The residue that stands out in this site is a phenylalanine, a greasy ring on a helix of the target that offers a binder something flat to press against. Around it lie acidic side chains, a lysine, and a patch of tyrosines, valines and prolines. The target is a bacterial 8-oxo-dGTP diphosphatase, or possibly one domain of it, an enzyme that clears an oxidized nucleotide before it can cause mutations.

Target sequence: MIHVSAAIIKKETGEILICQRGAGGVCEYLWEFPGGKLEPGETSEECLLRECREELGIEIMVQELFAQTTYAYPEITIAFSFFRAKLIQGEPKAEVHESIKWVLPVELKFYEFCPADVAVVERLLVNQ

The binder was an antibody Fv, with residues numbered sequentially along each chain.

Starting VH and VL: VH: QVQLVESGAEVKKPGSSVKVSCKASGGSFRSLIISWVRQAPGQGPEWMGGIYPSLGYTKYAPKFQGRVTITADDFAGTVYMELSSLRSEDTAMYYCAKRTRTRKGGYLDVWGKGTTVTVSS VL: QSVLTQPPSVSAAPGQKVTISCSGSSSIMGHFSLSWYQQLPGTAPKLLIYDNNKRPSGIPDRFSGSKSGTSATLGITGLQTGDEADYYCGTRPEGVSGYMVFGGGTKLTVL

The predicted pose of the binder on its target:
């Protein structure tokens, strides 16, 4: 089983960062929360800090666990941990992603998400 | 080029179930996104649901939730749609179609020829 | 009833131009791109226009599309008797899952 951590990054305006996957691959053009696979010996928080620096060029403060879910792809099951986070420094850049956006929680309904993220998005639409 | 072929026409009694197959060829089956769309006589198309075989993910239109099941067999290159508790209103042409995703949504670019399901006593 | 509204029919003579409208609420049409489908008598629907205004390979440029806000238009110039068909708009409404919805269709008669 693979472990992935993802961050629900909020800035002071209340907007949440979402990222669009590029062409190719299983979630082509679908939206997701930023994150990645844990490396050996890495905590979820260390993973999120590394991934945000590498893929987005930002510094975040990881906060509480928001949700855990498991998604069974045909070939592998992935365990996801979604953490709330705050943007501390930097402006995110779409160097890896097809697109990135800051959106209010109510705006999440304008985006099609990877299946693993759907339940988290639905919870955010209700709870903010 | 991707080609889609549905199974043959069926006549069913009310209350029974029907399972229609859609054989896909001419591409990578795992990369396909297949929708099922029906069309009653004299009416427009009605999206029933879709399957993303590479993601193991299905989605159903709310109207059909609980009555429709869409599955895939990767080895056979085939998608199935099963509609249960049939009524006369389910008499329609049933199509499978390939969805292409884009940054702005998506569209159905390849359609099968369709198959008729007739529900009568 | 369809959540996308189209006129039930339009007609024109060979060589003329027609337009076919498609409209809906902002939650249905306000965010994602729209496609058009042609259904010739006795056949399956066929993609005619995608991403509001783009033609697939093999579709002649006398077919055109546009979309503004919650309204879309299919234009057909130089009408031919072979254009006599049903025409449907289709789009994805807002929401986290990939639904599709279609219009009720417009029957084009070439007189």
């Amino acid at each position: 089983m693979i472990h992935v951590s993802a961050a629900i990054i909020k800035k002071e305006t209340g907007e949440i960062l979402i990222c669009q996957r590029g062409a190719g691959g299983v979630c082509e053009y679908l939206w997701e929360f930023p994150g990645g696979k844990l490396e050996p010996g890495e905590t979820s928080e260390e993973c999120l800090l590394r991934e945000c620096r590498e893929e987005l060029g930002i510094e975040i403060m990881v906060q509480e666990l928001f949700a855990q879910t498991t998604y069974a792809y045909p070939e592998i099951t992935i365990a996801f941990s979604f953490f709330r986070a705050k943007l501390i420094q930097g402006e995110p850049k779409a160097e890896v992603h097809e697109s990135i956006k800051w959106v209010l929680p109510v705006e999440l309904k304008f985006y099609e998400f990877c299946p693993a993220d759907v339940a988290v998005v639905e919870r955010l639409l209700v709870n903010q | 080029q991707v080609q889609l072929v549905e199974s043959g026409a069926e006549v069913k009694k009310p209350g029974s179930s029907v399972k229609v197959s859609c054989k896909a060829s001419g591409g990578s089956f795992r990369s396909l996104i297949i929708s099922w769309v029906r069309q009653a006589p004299g009416q427009g198309p009605e999206w029933m649901g879709g399957i993303y075989p590479s993601l193991g993910y299905t989605k159903y239109a709310p109207k059909f939730q609980g009555r429709v099941t869409i599955t895939a067999d990767d080895f056979a290159g085939t998608v199935y749609m099963e509609l249960s508790s049939l009524r006369s209103e389910d008499t329609a042409m049933y199509y499978c179609a390939k969805r292409t995703r884009t940054r702005k949504g998506g569209y159905l670019d390849v359609w099968g020829k369709g198959t008729t399901v007739t529900v009568s006593s | 009833q369809s959540v996308l509204t189209q006129p039930p029919s339009v007609s024109a003579a060979p060589g003329q131009k027609v337009t076919i409208s498609c409209s809906g609420s902002s939650s249905i049409m306000g965010h994602f791109s729209l496609s058009w489908y042609q259904q010739l008598p006795g056949t399956a629907p066929k993609l005619l226009i995608y991403d509001n205004n783009k033609r697939p390979s093999g579709i002649p440029d006398r077919f055109s599309g546009s979309k503004s806000g919650t309204s879309a238009t299919l234009g057909i110039t130089g009408l031919q008797t072979g254009d006599e068909a049903d025409y449907y708009c289709g789009t994805r409404p807002e929401g986290v899952s990939g639904y599709m919805v279609f219009g009720g269709g417009t029957k084009l008669t070439v007189l």

The phenylalanine is F110 of the target. In the starting model, H31, F32 and E94 of VL packed against it, and E94 also paired with the target's K109. VH brought arginines to acidic target residues: R30 to E75, R99 to E112 and R103 to E98. VH L55 sat on V26, Y73 and P115. All of this, the binding changes included, comes from a structure prediction model; the results are presumably sensible guesses, but nobody has measured them. Each step edited the parent sequence, meaning the best design so far, and edits were carried forward only when predicted binding improved.

The first step joined two edits, VH G56K/VL G95R. G56, in CDR-H2, lightly touched the target's Y71 and P74, while G95, in CDR-L3, shared a backbone-to-backbone hydrogen bond with K109. Predicted binding was much weaker, and the model could no longer place the complex with confidence, so there were no new contacts to read. Either edit could have been responsible.

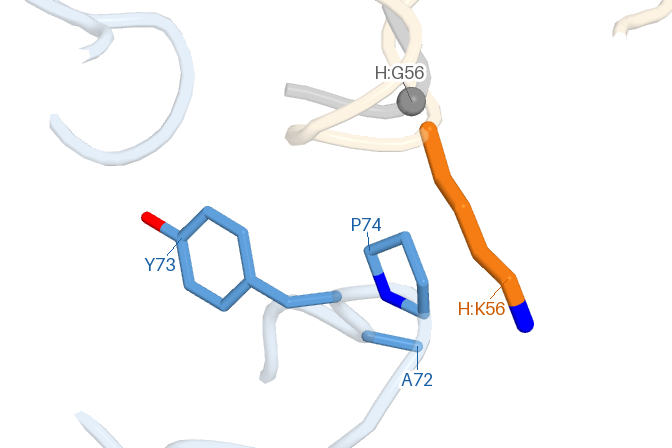
VH G56K near target residues A72, Y73 and P74, with the old side chain in gray, the new one in orange and the target in blue. In every panel, a dashed line is a polar contact in that particular model; the text goes by what most predictions agree on, which may be fewer bonds.

Next came VL G95T alone, at the same glycine bonded to K109. Much weaker binding was predicted, again without a trustworthy pose. With nothing else changed, the loss belonged to this edit. Probably even a modest side chain is too much where glycine's small size and flexibility let the loop meet K109.

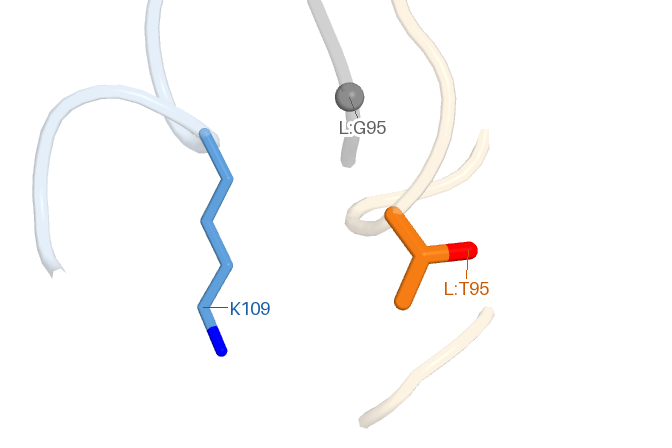
VL G95T laid onto the parent pose, beside target residue K109.

The following step combined VH P53K/S54A with VL H31W/P93A. In CDR-H2, P53 brushed the target's P74, and S54 lightly touched V26, Y73 and P74. In CDR-L1, H31 lay on F110; P93, in CDR-L3, had no steady contact. Predicted binding was stronger, and all four edits entered the parent sequence. W31 now covered E107, F110 and Y111, and A54 packed on V26. Elsewhere, VL S27 reached F110, the backbone of VH R103 bonded to Q20, and the side chain of VL R92 gave up its salt bridge with E112 for a hydrogen bond to the backbone of Y111. The larger aromatic surface of W31 is a likely contributor, but the edits were not separated.

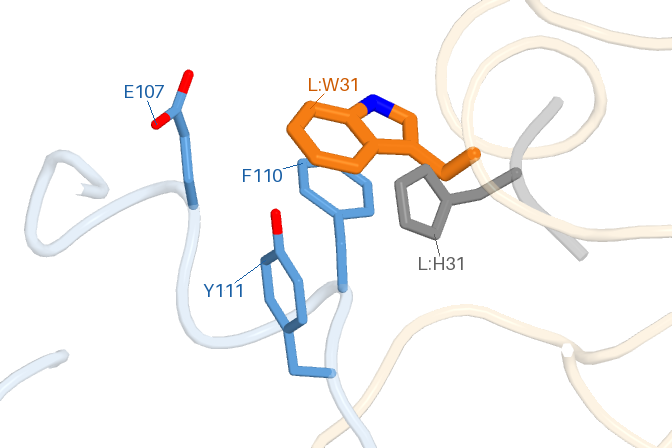
VL H31W beside target residues E107, F110 and Y111.

Four edits came together again in VH A54M/R103I and VL G95M/G98H. A54 packed on V26, and G98, in CDR-L3, grazed E112. R103, in CDR-H3, packed on Y29 and E98 and held a salt bridge with E98, while G95 kept its bond to K109. Predicted binding was much weaker, with no dependable pose. G95M alone might explain it, given what G95T did, and isoleucine at 103 also removed a charge facing E98.

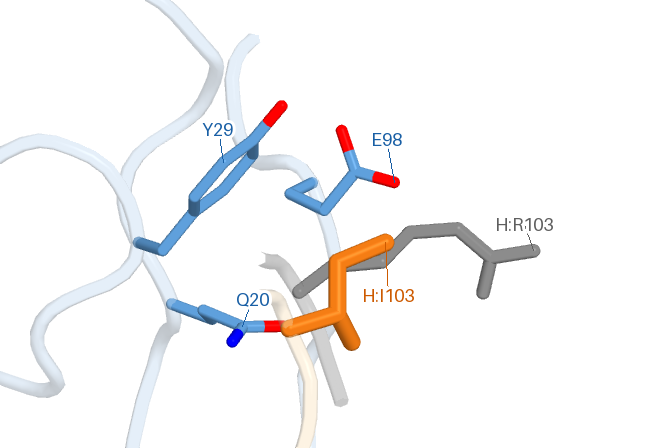
VH R103I beside target residues Q20, Y29 and E98.

VH L55D was tested by itself. In the parent sequence, L55 of CDR-H2 packed on V26, C27 and P115, and its backbone bonded to Y71. The edit left predicted binding much weaker and the pose unresolved. A negative charge probably does not belong among such nonpolar neighbors.

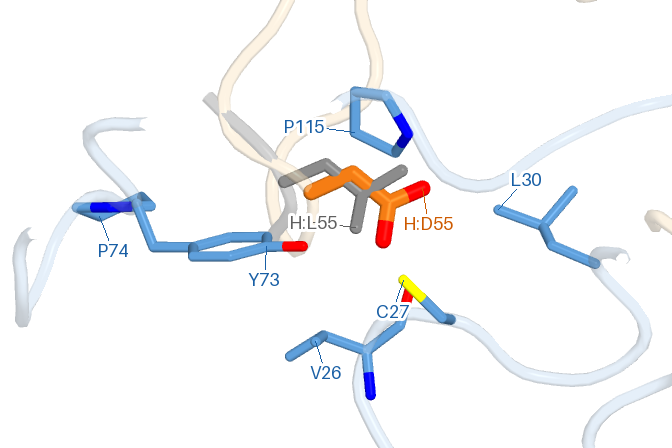
VH L55D laid onto the parent pose, near target residues V26, Y73 and P115.

Then VH Y52F/Y57N was joined to VL G95S/V96I. In CDR-H2, Y52 hydrogen-bonded to E112 and Y57 packed on P115. In CDR-L3, G95 bonded to K109 and V96 packed on V118, V121 and E122. The result was much weaker predicted binding and no reliable pose. Serine is small, yet it is still larger than glycine, so G95S may have been enough; the other three edits cannot be judged from this step.

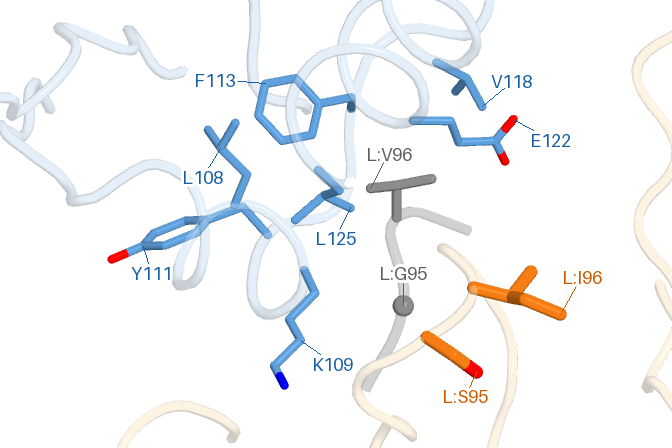
VL G95S and V96I laid onto the parent pose, near target residues K109, V118 and E122.

The next step made VH G56N/R103K and VL S27F/G98P. The backbone of G56 bonded to Y71, R103 bridged to E98, S27 of CDR-L1 packed on F110, and G98 grazed E112. Predicted binding was essentially unchanged, so the parent sequence stayed as it was. K103 kept every contact of the arginine, which fits a need for positive charge opposite E98. N56 added a side-chain bond to the backbone of A72 and packed on Y73 and P74, F27 stayed on F110, and P98 packed on E112. Against that, L55 lost C27 and R92 lost its bond to Y111.

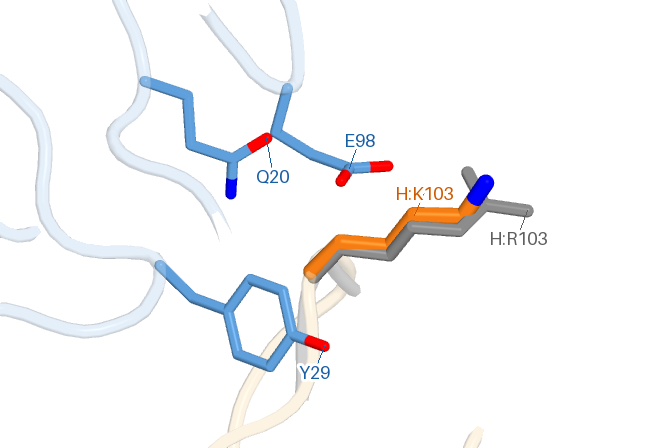
VH R103K beside target residues Q20, Y29 and E98.

VH R103A/VL E94Q took away two charges. R103 still bridged to E98, while E94, in CDR-L3, now only packed on F110. Much weaker binding was predicted, and the pose was lost. Alanine can neither pair with E98 nor cover Y29 as arginine does, so R103A is the likelier cause, though the step did not isolate it.

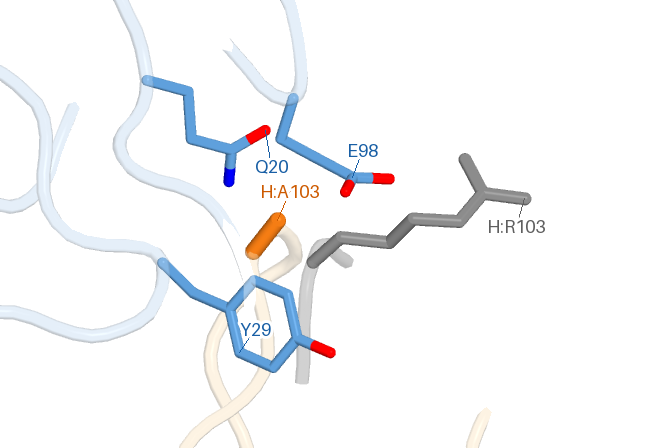
VH R103A laid onto the parent pose, beside target residues Q20, Y29 and E98.

VH R101G/R103I changed two arginines of CDR-H3. The side chain of R101 bonded to the backbone of V26 and E28 and lay on L30; R103 held E98. Here too predicted binding fell a long way, with no confident placement. Both edits stripped away contacts, and the step could not divide the blame.

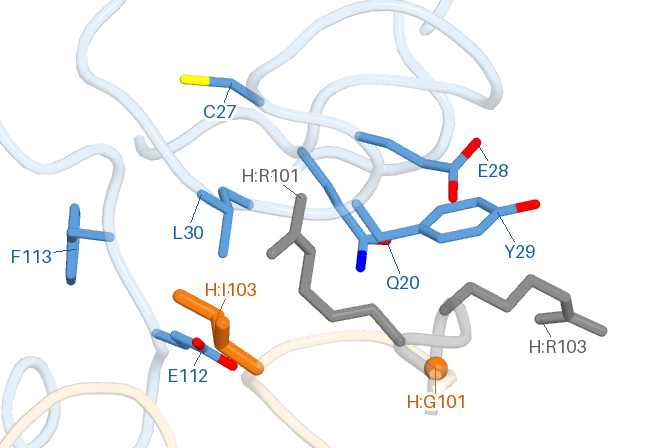
VH R101G and R103I laid onto the parent pose, near target residues Q20, E28, Y29 and L30.

VH Y52F/VL S27Y paired the loss of one hydroxyl with the gain of another. Y52 bonded to E112, and S27 packed on F110. The model predicted much weaker binding and gave no usable pose. Phenylalanine cannot make the hydrogen bond to E112, which may matter, but S27Y was changed at the same time.

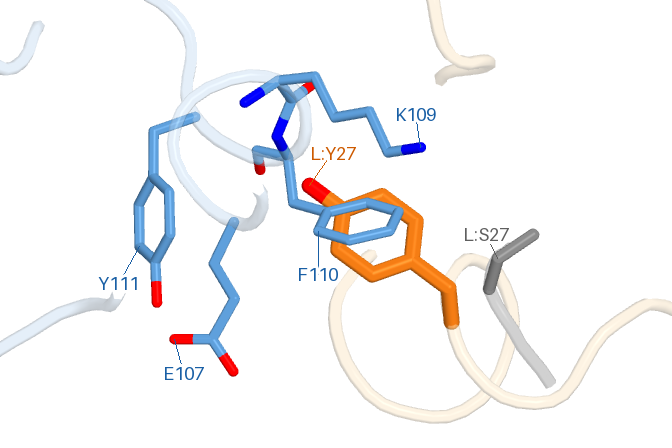
VL S27Y laid onto the parent pose, near target residues E107, F110 and Y111.

VH Y57N/R101K followed. Y57 packed on P115, and R101 had its bonds to V26 and E28 and its packing on L30. Predicted binding was much weaker, the pose again uncertain. Asparagine offers less surface to P115, and lysine is not a full stand-in for arginine; either could have counted.

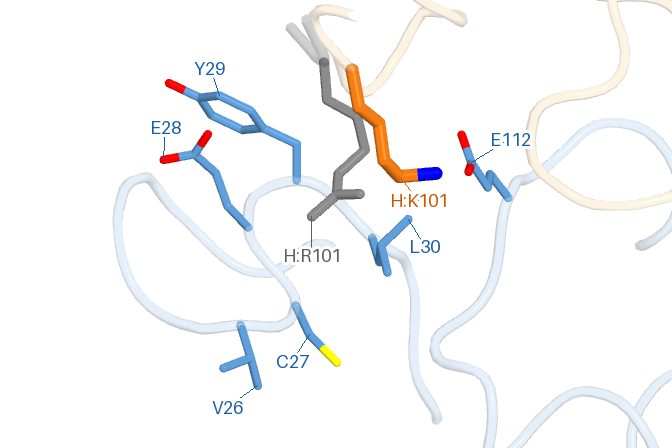
VH R101K laid onto the parent pose, near target residues V26, E28, Y29 and L30.

VH Y52W/L55Q altered two CDR-H2 residues, Y52 with its bond to E112 and L55 with its packing on V26, C27 and P115. A much weaker complex was predicted, without a clear pose. A polar glutamine probably suits L55's nonpolar surroundings poorly, in line with L55D, while the part played by Y52W stayed open.

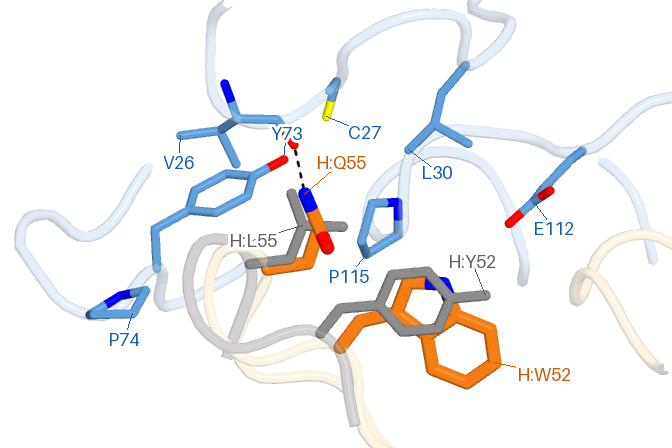
VH Y52W and L55Q near target residues V26, Y73, E112 and P115.

VH R101I was made alone, at the arginine whose side chain bonded to the backbone of V26 and E28 and packed on L30. Predicted binding was stronger, and I101 joined the parent sequence. The hydrogen bonds were gone, but isoleucine packed on both Y29 and L30. A nonpolar side chain of some size seems to suit this greasy spot better than a charged one.

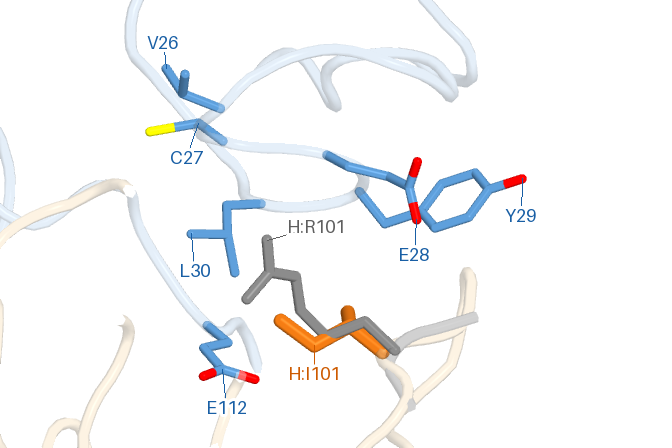
VH R101I near target residues V26, E28, Y29 and L30.

VH Y52L/I101A then changed Y52, still bonded to E112, and the new I101. Predicted binding was much weaker, this time with contacts that could be read. L52 packed on P115 instead of bonding to E112, and A101 made only slight contact with Y29 and L30. The backbone bonds from G56 to Y71 and from R103 to Q20 disappeared too. Alanine is probably too small to fill the place of isoleucine, but Y52L may share the loss.

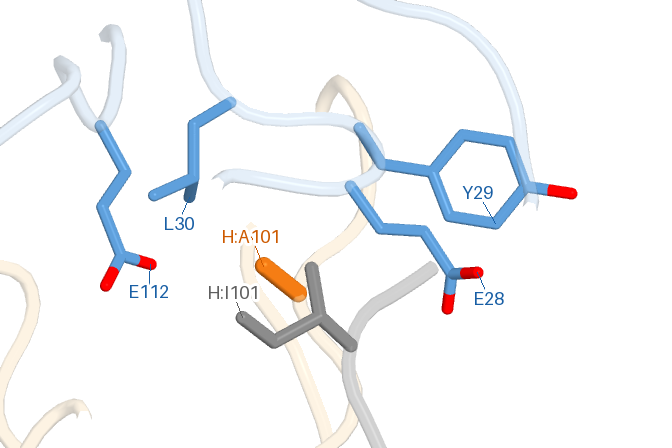
VH I101A near target residues E28, Y29, L30 and E112.

VL L34F/E94P paired L34 of CDR-L1, which had no steady contact with the target, with E94, which packed on F110. Binding was predicted to be stronger, and both edits were kept. P94 still packed on F110, F34 still touched nothing steadily, and the side chain of R92 gained a bond to the backbone of K109. Nonpolar proline may suit F110 better than a charged residue, though L34F could have helped indirectly.

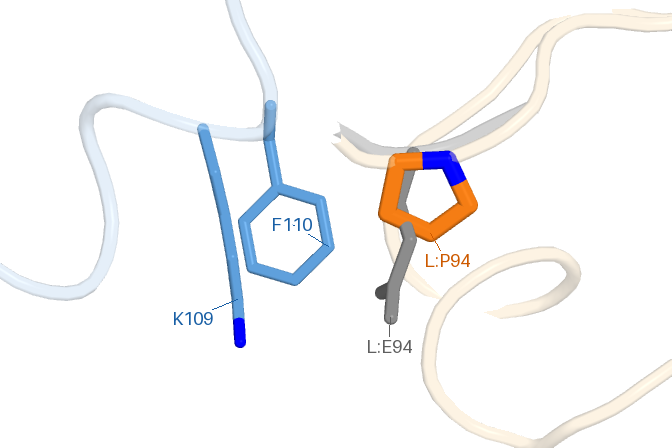
VL E94P beside target residues K109 and F110.

VL S27Y returned, now alone, at the serine packed on F110. Predicted binding was weaker. Y27 still packed on F110, so the contacts do not explain the drop.

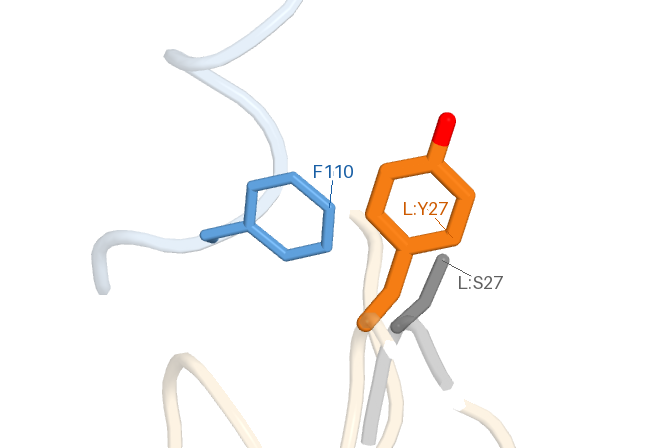
VL S27Y beside target residue F110.

VH R30K changed the CDR-H1 arginine that bridged to E75. Predicted binding came out about the same, and R30 was retained. K30 had no steady contact with the target, which suggests that the bridge to E75 adds little to the prediction.

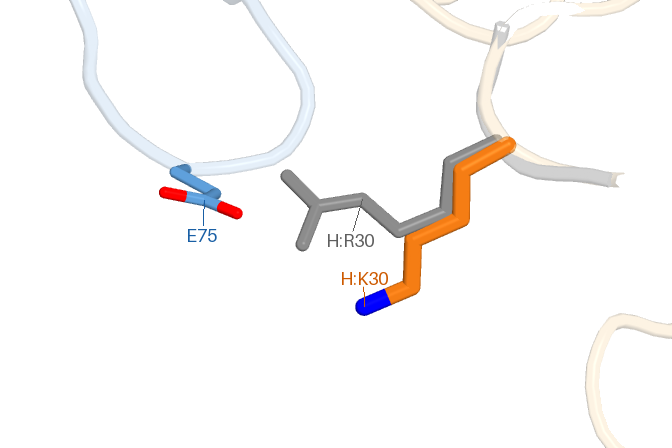
VH R30K beside target residue E75.

The best design was therefore the parent sequence with VL L34F/E94P, which also carried VH P53K/S54A/R101I and VL H31W/P93A. Its predicted binding was much stronger than that of the start.

Final VH and VL: VH: QVQLVESGAEVKKPGSSVKVSCKASGGSFRSLIISWVRQAPGQGPEWMGGIYKALGYTKYAPKFQGRVTITADDFAGTVYMELSSLRSEDTAMYYCAKRTITRKGGYLDVWGKGTTVTVSS VL: QSVLTQPPSVSAAPGQKVTISCSGSSSIMGWFSFSWYQQLPGTAPKLLIYDNNKRPSGIPDRFSGSKSGTSATLGITGLQTGDEADYYCGTRAPGVSGYMVFGGGTKLTVL

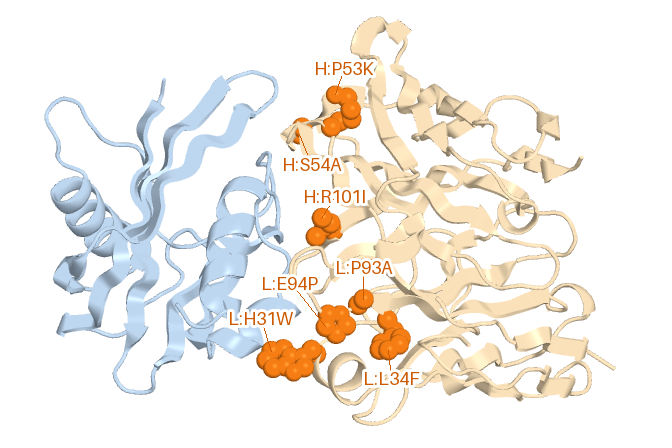
The whole final complex, with the target in pale blue, the binder in pale orange and the side chains that differ from the start as orange spheres.

What the predictions favor for this target is a binder that answers F110 with nonpolar and aromatic surface from VL: W31, F32 and P94 all pack there. VL 95 should stay glycine; every replacement tried came with a large loss, and threonine did so alone. At VL 27, tyrosine is best avoided, while serine serves well and phenylalanine was tolerated in company.

On VH, position 55 wants a nonpolar side chain such as leucine, since aspartate alone was very costly. Position 101 favors isoleucine over arginine; glycine, lysine and alanine all appeared in failing combinations. Position 103 appears to need a positive charge for E98: lysine was tolerated, whereas isoleucine and alanine appeared only in steps with large losses. Keeping Y52, with its bond to E112, and Y57, on P115, is the cautious choice, because neither was ever changed alone. R99 and K59 also pair with E112 in the final model but were never tested. R30 looks replaceable, at least by lysine.